Mutating a minibinder against TonB

The target is the energy transducer TonB from an unclassified Sphingomonas.

Target sequence: MTFSPALIFLGLVLGAQAPAPDPAPLGPGWQAVSLPDGAELRYLPPPVSEADYPARARRIDAQGTSLLRLQVDPSGKIRDCAIARSSGFPVLDEHACLLYRSRARFEPRGMTQTITLHAPLTWRLEDPPPPPPATPPGGQ

Starting binder: RRLAIALNMTPEELEEYLKRMRRPRIYVGDVFVTVYPDNDDPYQVDDEELEDYFQAYLRRRRRR

Here is the predicted structure of the unmutated complex.
């Protein structure tokens, strides 16, 4: 009496794909945004300093918020930078796109098509802190 | 130089100090991505959700 092993043909129908292992932690200044289908966009916002404020804009006291519309492809390239909402000053709006194009970094993961995203930059000319008093008031 | 009498400055002196010492600031906000799970383009941004986000962002940046 001989047992023949039954060959069971298993049709694997469950399409759950194993997710990638948890990626390394973000570096300093990096951000992450979850996208559909387990995709992720990691990005570094443009590093900025007060020297990046256009001198022409400072002379006319231009202030406001530029809301950019960016198109980022699956390789992380910025395909387009447009002004979704103007700060009220084209010099600020154009400079916001320049900062993103020249300094921002995008690292898509699992992304299969170009995406549209929005990014605000706020431009302010702020009063300095008041000078310290010679003698502080009591209890404050 | 000492502005040691800042609480005792004349209004004109304080105004001049603030004008000369204004600091340019650039605040880079977080990007906004809207996922639309029930349309053909899952990366399309919902205009109403974008407007709500942007108005909330502007409120956080407003000075009182």
């Amino acid at each position: 009496m001989t047992f023949s092993p039954a060959l069971i043909f298993l049709g694997l129908v469950l399409g759950a794909q194993a997710p990638a292992p948890d990626p390394a932690p973000l570096g300093p200044g990096w951000q992450a945004v979850s996208l559909p289908d387990g995709a992720e966009l990691r990005y570094l916002p443009p590093p900025v300093s007060e020297a990046d404020y256009p001198a022409r804009a400072r002379r006319i006291d231009a202030q406001g918020t530029s809301l950019l519309r960016l198109q980022v492809d699956p390789s992380g390239k910025i395909r387009d930078c447009a002004i979704a909402r103007s700060s009220g000053f084209p010099v600020l709006d154009e400079h916001a796109c320049l900062l993103y194009r020249s300094r921002a970094r995008f690292e898509p993961r699992g992304m299969t098509q170009t995406i549209t995203l929005h990014a605000p930059l706020t431009w302010r000319l702020e009063d300095p802190p008041p000078p310290p008093p010679a003698t502080p008031p009591g209890g404050q | 130089r000492r502005l040691a009498i800042a609480l005792n400055m004349t209004p004109e002196e304080l105004e001049e100090y603030l004008k000369r010492m204004r600091r340019p600031r650039i605040y880079v906000g977080d990007v906004f991505v809207t996922v639309y799970p029930d349309n053909d383009d899952p990366y399309q941004v919902d205009d109403e959700e974008l407007e709500d986000y942007f108005q909330a962002y502007l409120r956080r940046r407003r000075r009182r």

Nothing here is measured experimentally; all structures and binding effects are computational predictions.

The first step mutates binder alanine 6 to glycine and glycine 29 to asparagine, and the variant underperforms the starting design in silico. Ala6 has no steady target contact, while Gly29, in a loop between two strands, forms a backbone hydrogen bond with target Pro120. The variant cannot be placed reliably on the target. Glycine may loosen the first helix, or asparagine may strain the loop. The starting design remains the incumbent, the best so far.

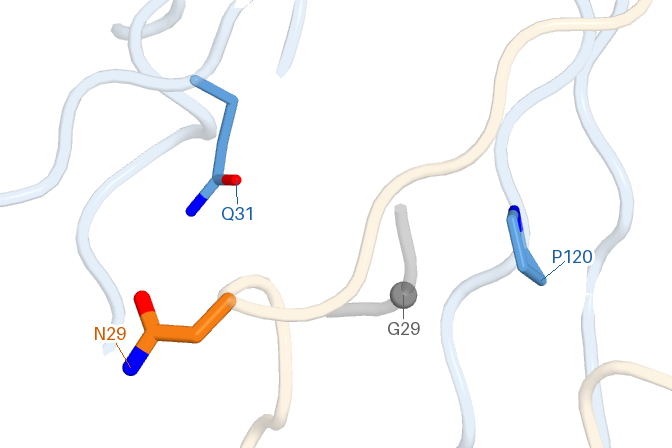
Glycine 29 to asparagine, overlaid on the earlier pose near target Gln31 and Pro120, with the old side chain gray, the new one orange and target residues blue. These views use one predicted model apiece and draw its polar contacts as dashes; only those that persist from model to model count as bonds in the text.

Mutating methionine 21 to isoleucine matches the incumbent in silico. This second-helix position goes from grazing target Pro128 to resting against it, but binder Val35 and Tyr43 lose contacts elsewhere. The mutation is not kept.

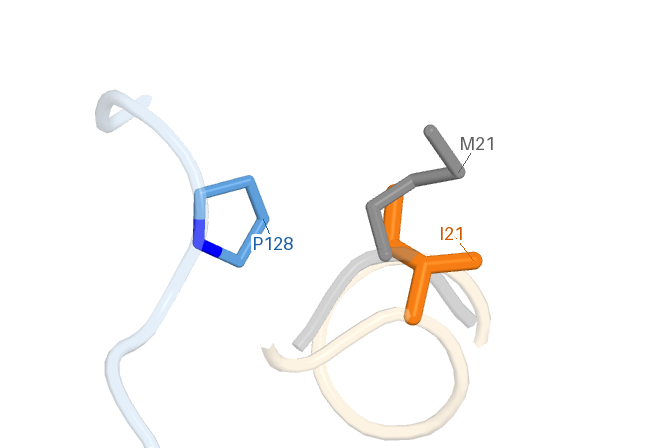
Methionine 21 to isoleucine beside target Pro128.

Arginine 63 to alanine also makes little computed difference. It removes a positive charge in the third helix near target Arg124, and alanine makes no steady contact. Any repulsion here seems cheap, and Arg63 stays.

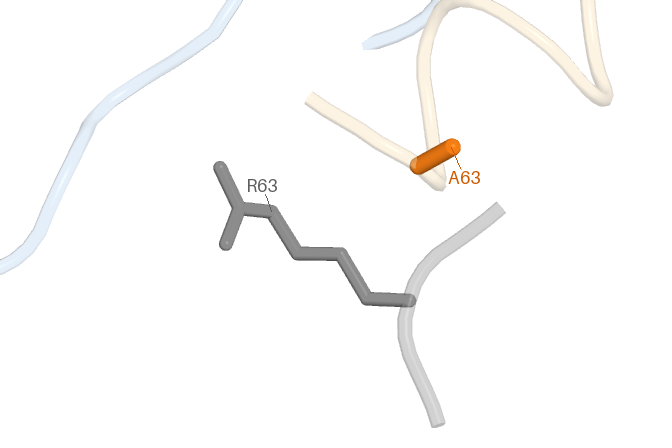
Arginine 63 to alanine, with the old binder overlaid on the new pose and no target residue close enough to draw.

With threonine 34 mutated to serine, the binder outperforms the incumbent in silico and replaces it. Neither residue touches the target steadily from this second-strand position, so the contacts do not explain the gain.

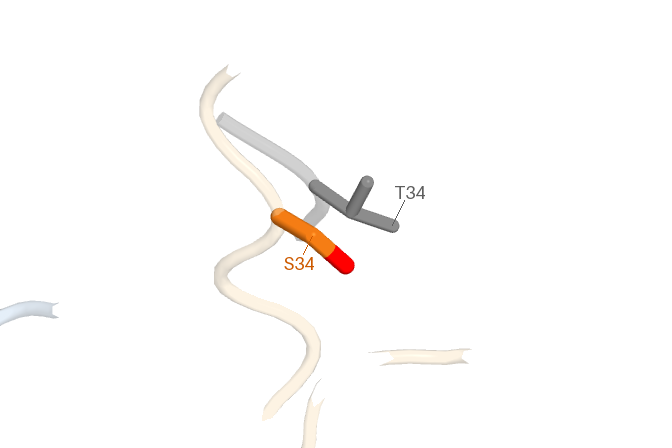
Threonine 34 to serine, with no target residue close enough to draw.

Phenylalanine 54 to tyrosine leaves the prediction about level and is set aside. Both rings reach from the third helix to target Thr65, Leu67 and Arg85, so the added hydroxyl appears to be merely tolerated.

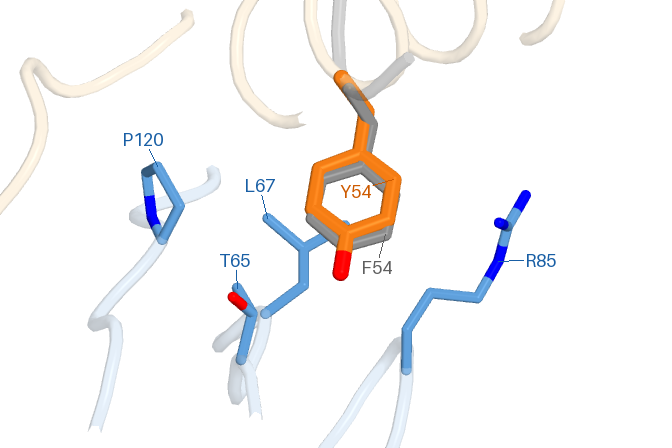
Phenylalanine 54 to tyrosine among target Thr65, Leu67, Arg85 and Pro120.

The next step, valine 31 to asparagine, underperforms in silico by a wide margin. Valine in this loop lies against target Tyr43, whereas asparagine loses that contact and only brushes target Pro120. A polar amide is probably a poor substitute for a nonpolar side chain against the aromatic ring.

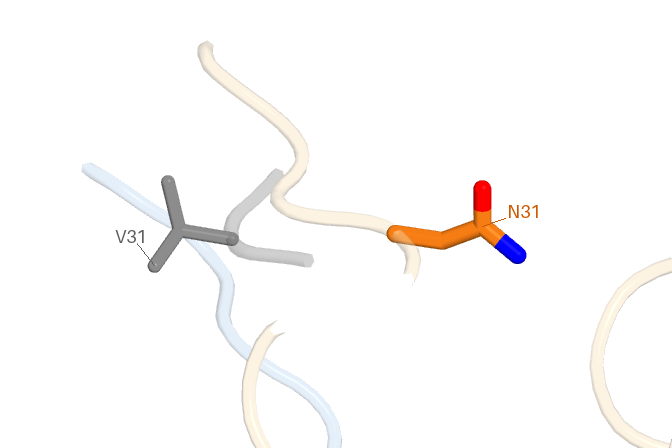
Valine 31 to asparagine, with the old binder overlaid on the new pose and no target residue close enough to draw.

Leucine 50 to phenylalanine underperforms in silico. The ring keeps leucine's contact with target His118 and adds target Leu67, but binder Tyr53 and Tyr57, further along the third helix, lose target Pro120 and Thr65 respectively. The extra bulk may unseat the helix.

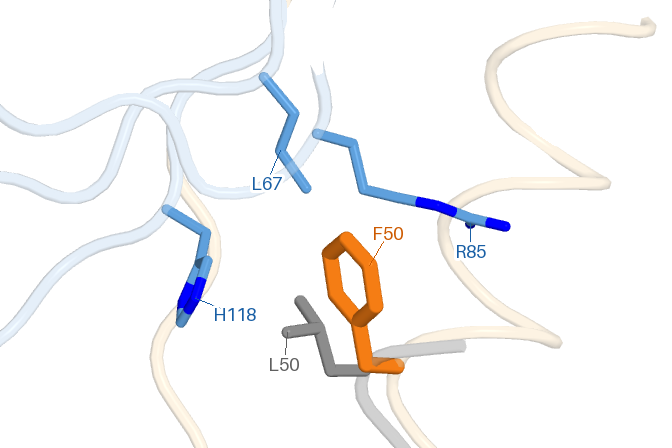
Leucine 50 to phenylalanine near target Leu67, Arg85 and His118.

When serine 34 becomes glutamate, the design underperforms in silico. Serine has no steady contact, and glutamate only skims target Thr116. Contacts say little here, though a long, charged side chain may fit poorly where a small one serves.

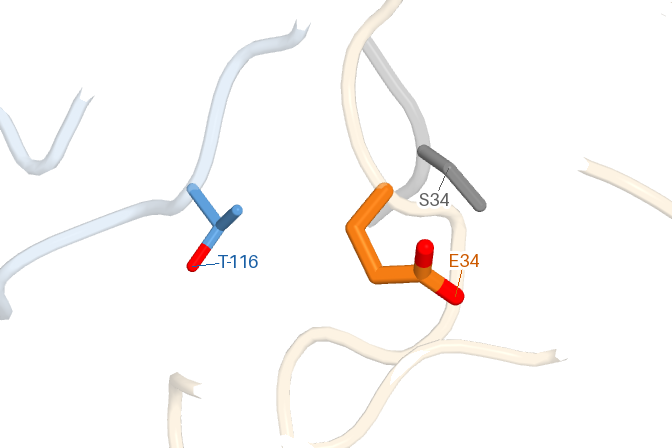
Serine 34 to glutamate beside target Thr116.

Arginine 61 to valine outperforms in silico and is carried forward. This third-helix position keeps its contact with target Thr122 and its backbone hydrogen bond to target Arg124, while shedding a positive charge beside that arginine. Relief of repulsion is a plausible reason, although removing the charge at binder position 63 does not help. Elsewhere, binder Arg22 gains a hydrogen bond to the backbone of target Leu125.

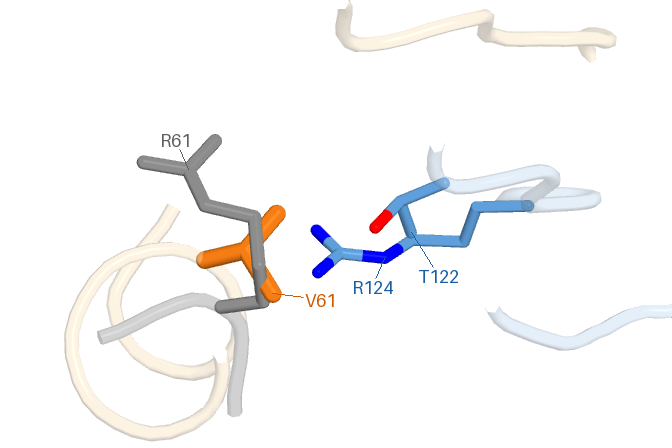
Arginine 61 to valine beside target Thr122 and Arg124.

Lysine 19 to arginine ties with the incumbent in silico and is dropped. The swap conserves charge in the second helix, and neither residue engages the target steadily.

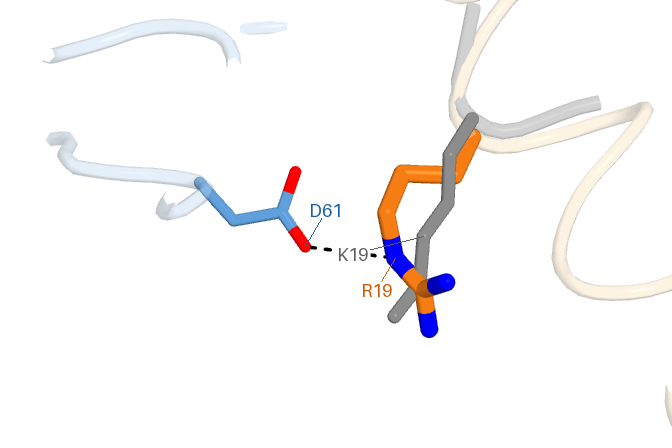
Lysine 19 to arginine near target Asp61.

Mutated together, tyrosine 43 to serine and leucine 50 to serine underperform in silico. Binder position 43, in a loop, has no steady contact just before or after the change. Ser50 still touches target His118 and adds a hydrogen bond to it, while binder Val45 loses that histidine. Reduced nonpolar bulk may outweigh the new bond, but the two mutations cannot be separated.

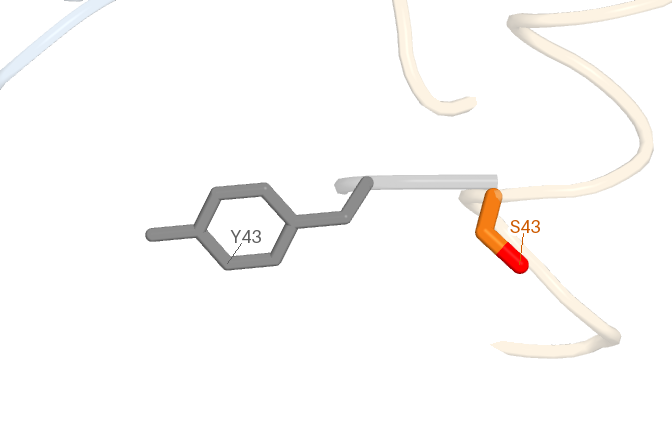
Tyrosine 43 to serine, with the old binder overlaid on the new pose and no target residue close enough to draw.

Another pair, phenylalanine 32 to proline and phenylalanine 54 to methionine, underperforms in silico. Phe32 in the second strand shares a backbone hydrogen bond with target His118. Proline, which has no amide hydrogen to donate, loses that bond and meets target Val33, Tyr43 and Leu117 instead. Met54 keeps target Leu67 but trades Thr65 and Arg85 for Pro120. Either broken strand pairing or the missing ring at 54 could be responsible.

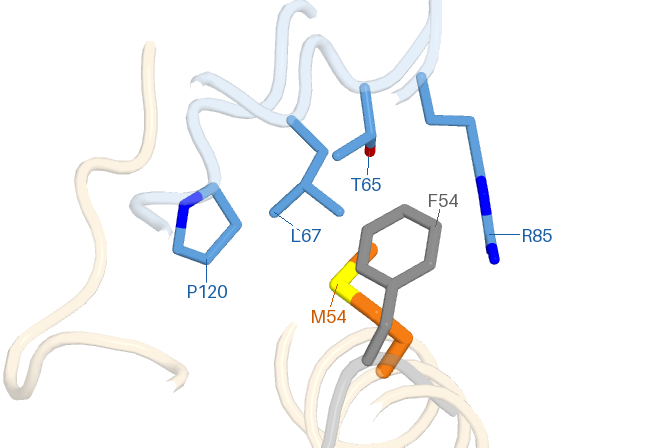
Phenylalanine 54 to methionine among target Thr65, Leu67, Arg85 and Pro120.

Phenylalanine 54 to tyrosine, now alongside Val61, again performs on a par with the incumbent in silico. The ring meets the same target residues, Thr65, Leu67 and Arg85, and Phe54 is retained.

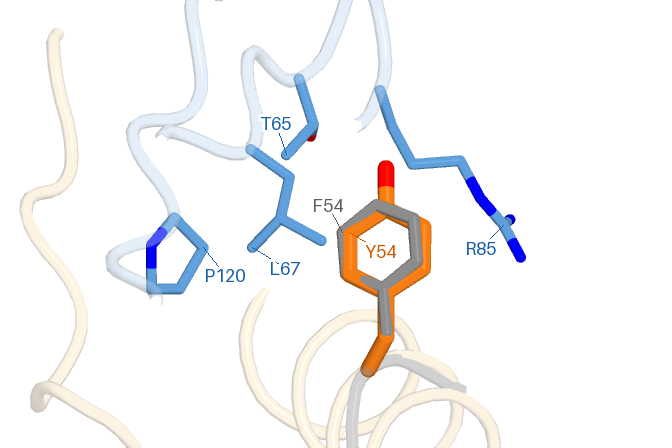
Phenylalanine 54 to tyrosine in the Val61 binder, among target Thr65, Leu67, Arg85 and Pro120.

Glycine 29 to tyrosine underperforms in silico. The backbone hydrogen bond to target Pro120 gives way to one with target Gln31, and nearby binder Val31 loses its backbone bond to target Tyr43. Both variants that replace this glycine fare worse, suggesting that the turn relies on its conformational freedom.

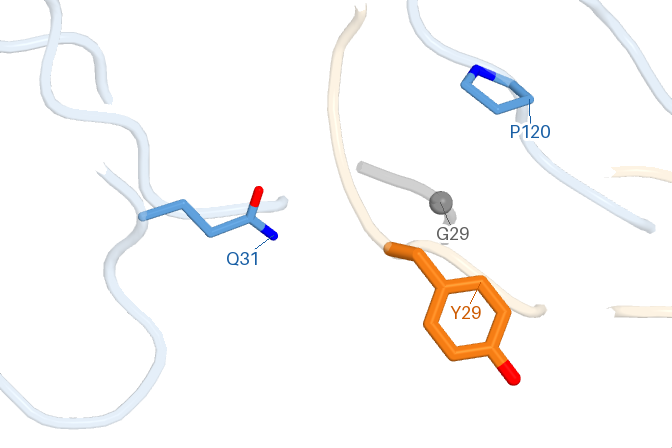
Glycine 29 to tyrosine near target Gln31 and Pro120.

Combining methionine 21 to asparagine with phenylalanine 32 to isoleucine outperforms in silico, giving a new incumbent. Asn21 sits more closely against target Pro128, and Ile32 preserves both the backbone bond and the contact with target His118. Binder Ser34 gains hydrogen bonds to His118 and the backbone of target Thr116, and binder Val31 adds target Ala119. Isoleucine's preference for strands may improve the pairing, but neither mutation is tested alone.

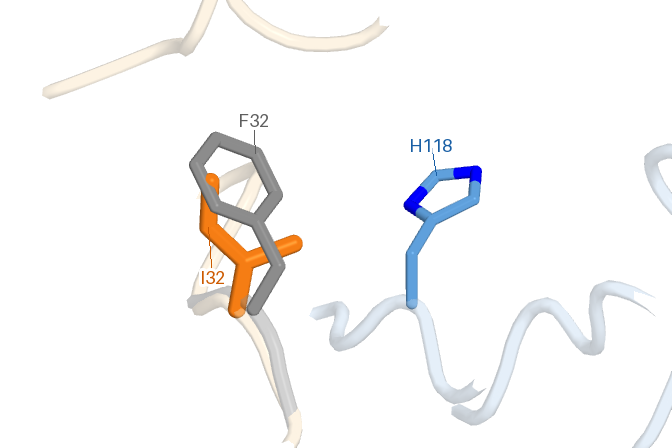
Phenylalanine 32 to isoleucine beside target His118.

Aspartate 38 to asparagine, together with leucine 58 to tryptophan, underperforms in silico. Loop residue 38 exchanges a like-charge encounter with target Asp37 for a hydrogen bond, and Trp58 in the third helix touches target Thr65 as leucine does. These contacts do not account for the decline, and neither mutation can be singled out.

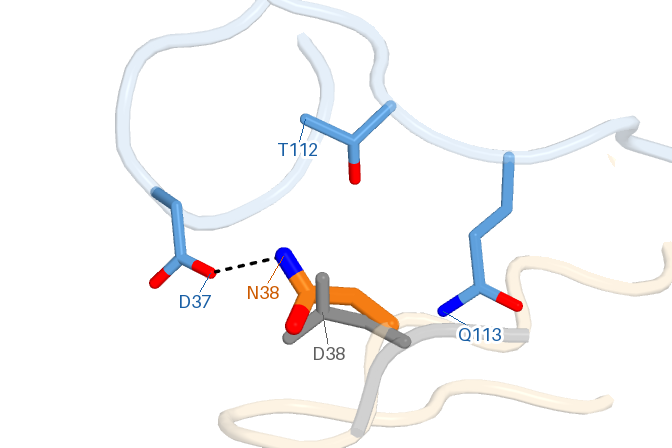
Aspartate 38 to asparagine near target Asp37, Thr112 and Gln113.

Returning serine 34 to threonine brings no clear change in silico, so serine stays. Both residues pair with the backbone of target Thr116 and hydrogen-bond to target His118. Serine's earlier advantage thus seems to depend on the surrounding sequence.

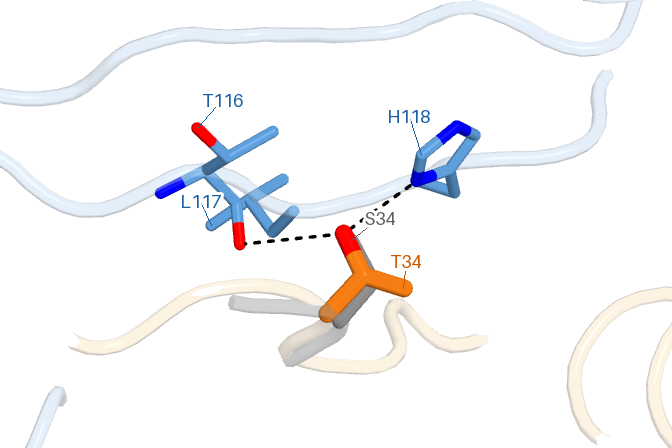
Serine 34 to threonine beside target Thr116, Leu117 and His118.

The best design overall carries four mutations: methionine 21 to asparagine, phenylalanine 32 to isoleucine, threonine 34 to serine and arginine 61 to valine. It far outperforms the starting binder in silico, and its interface is predicted with confidence.

Final binder: RRLAIALNMTPEELEEYLKRNRRPRIYVGDVIVSVYPDNDDPYQVDDEELEDYFQAYLRRVRRR

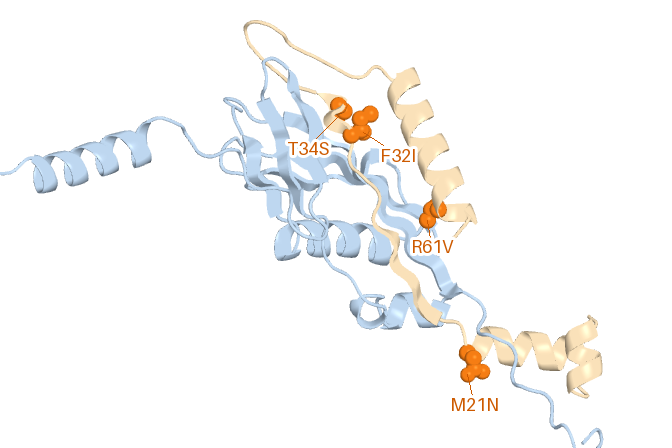
The final complex, with the target pale blue, the binder pale orange and side chains that differ from the start as orange spheres.

The predictions favor a binder that pairs its backbone with the target strand running from Thr116 to Glu126. Binder Arg23, Arg25, Tyr27, Gly29, Ile32, Ser34 and Val35 supply those hydrogen bonds. Binder Ile26 and Val28 add nonpolar contact around target Val48 and Leu121, while binder Arg22, Arg25 and Glu51 form salt bridges with target Asp61, Glu50 and Glu126, and Arg85, respectively. Of these, only positions 29, 32 and 34 are tested by mutation.

Among the tested binder positions, the predictions favor glycine at 29, nonpolar valine at 31 against target Tyr43, and a small hydroxyl side chain at 34. Isoleucine at 32 is favored in combination with asparagine at 21. The third helix does well with leucine at 50, either phenylalanine or tyrosine at 54, and uncharged valine at 61 beside target Arg124. The changes to avoid are a bulky residue at 29, a polar amide at 31, glutamate at 34, phenylalanine at 50 and, less certainly, proline at 32.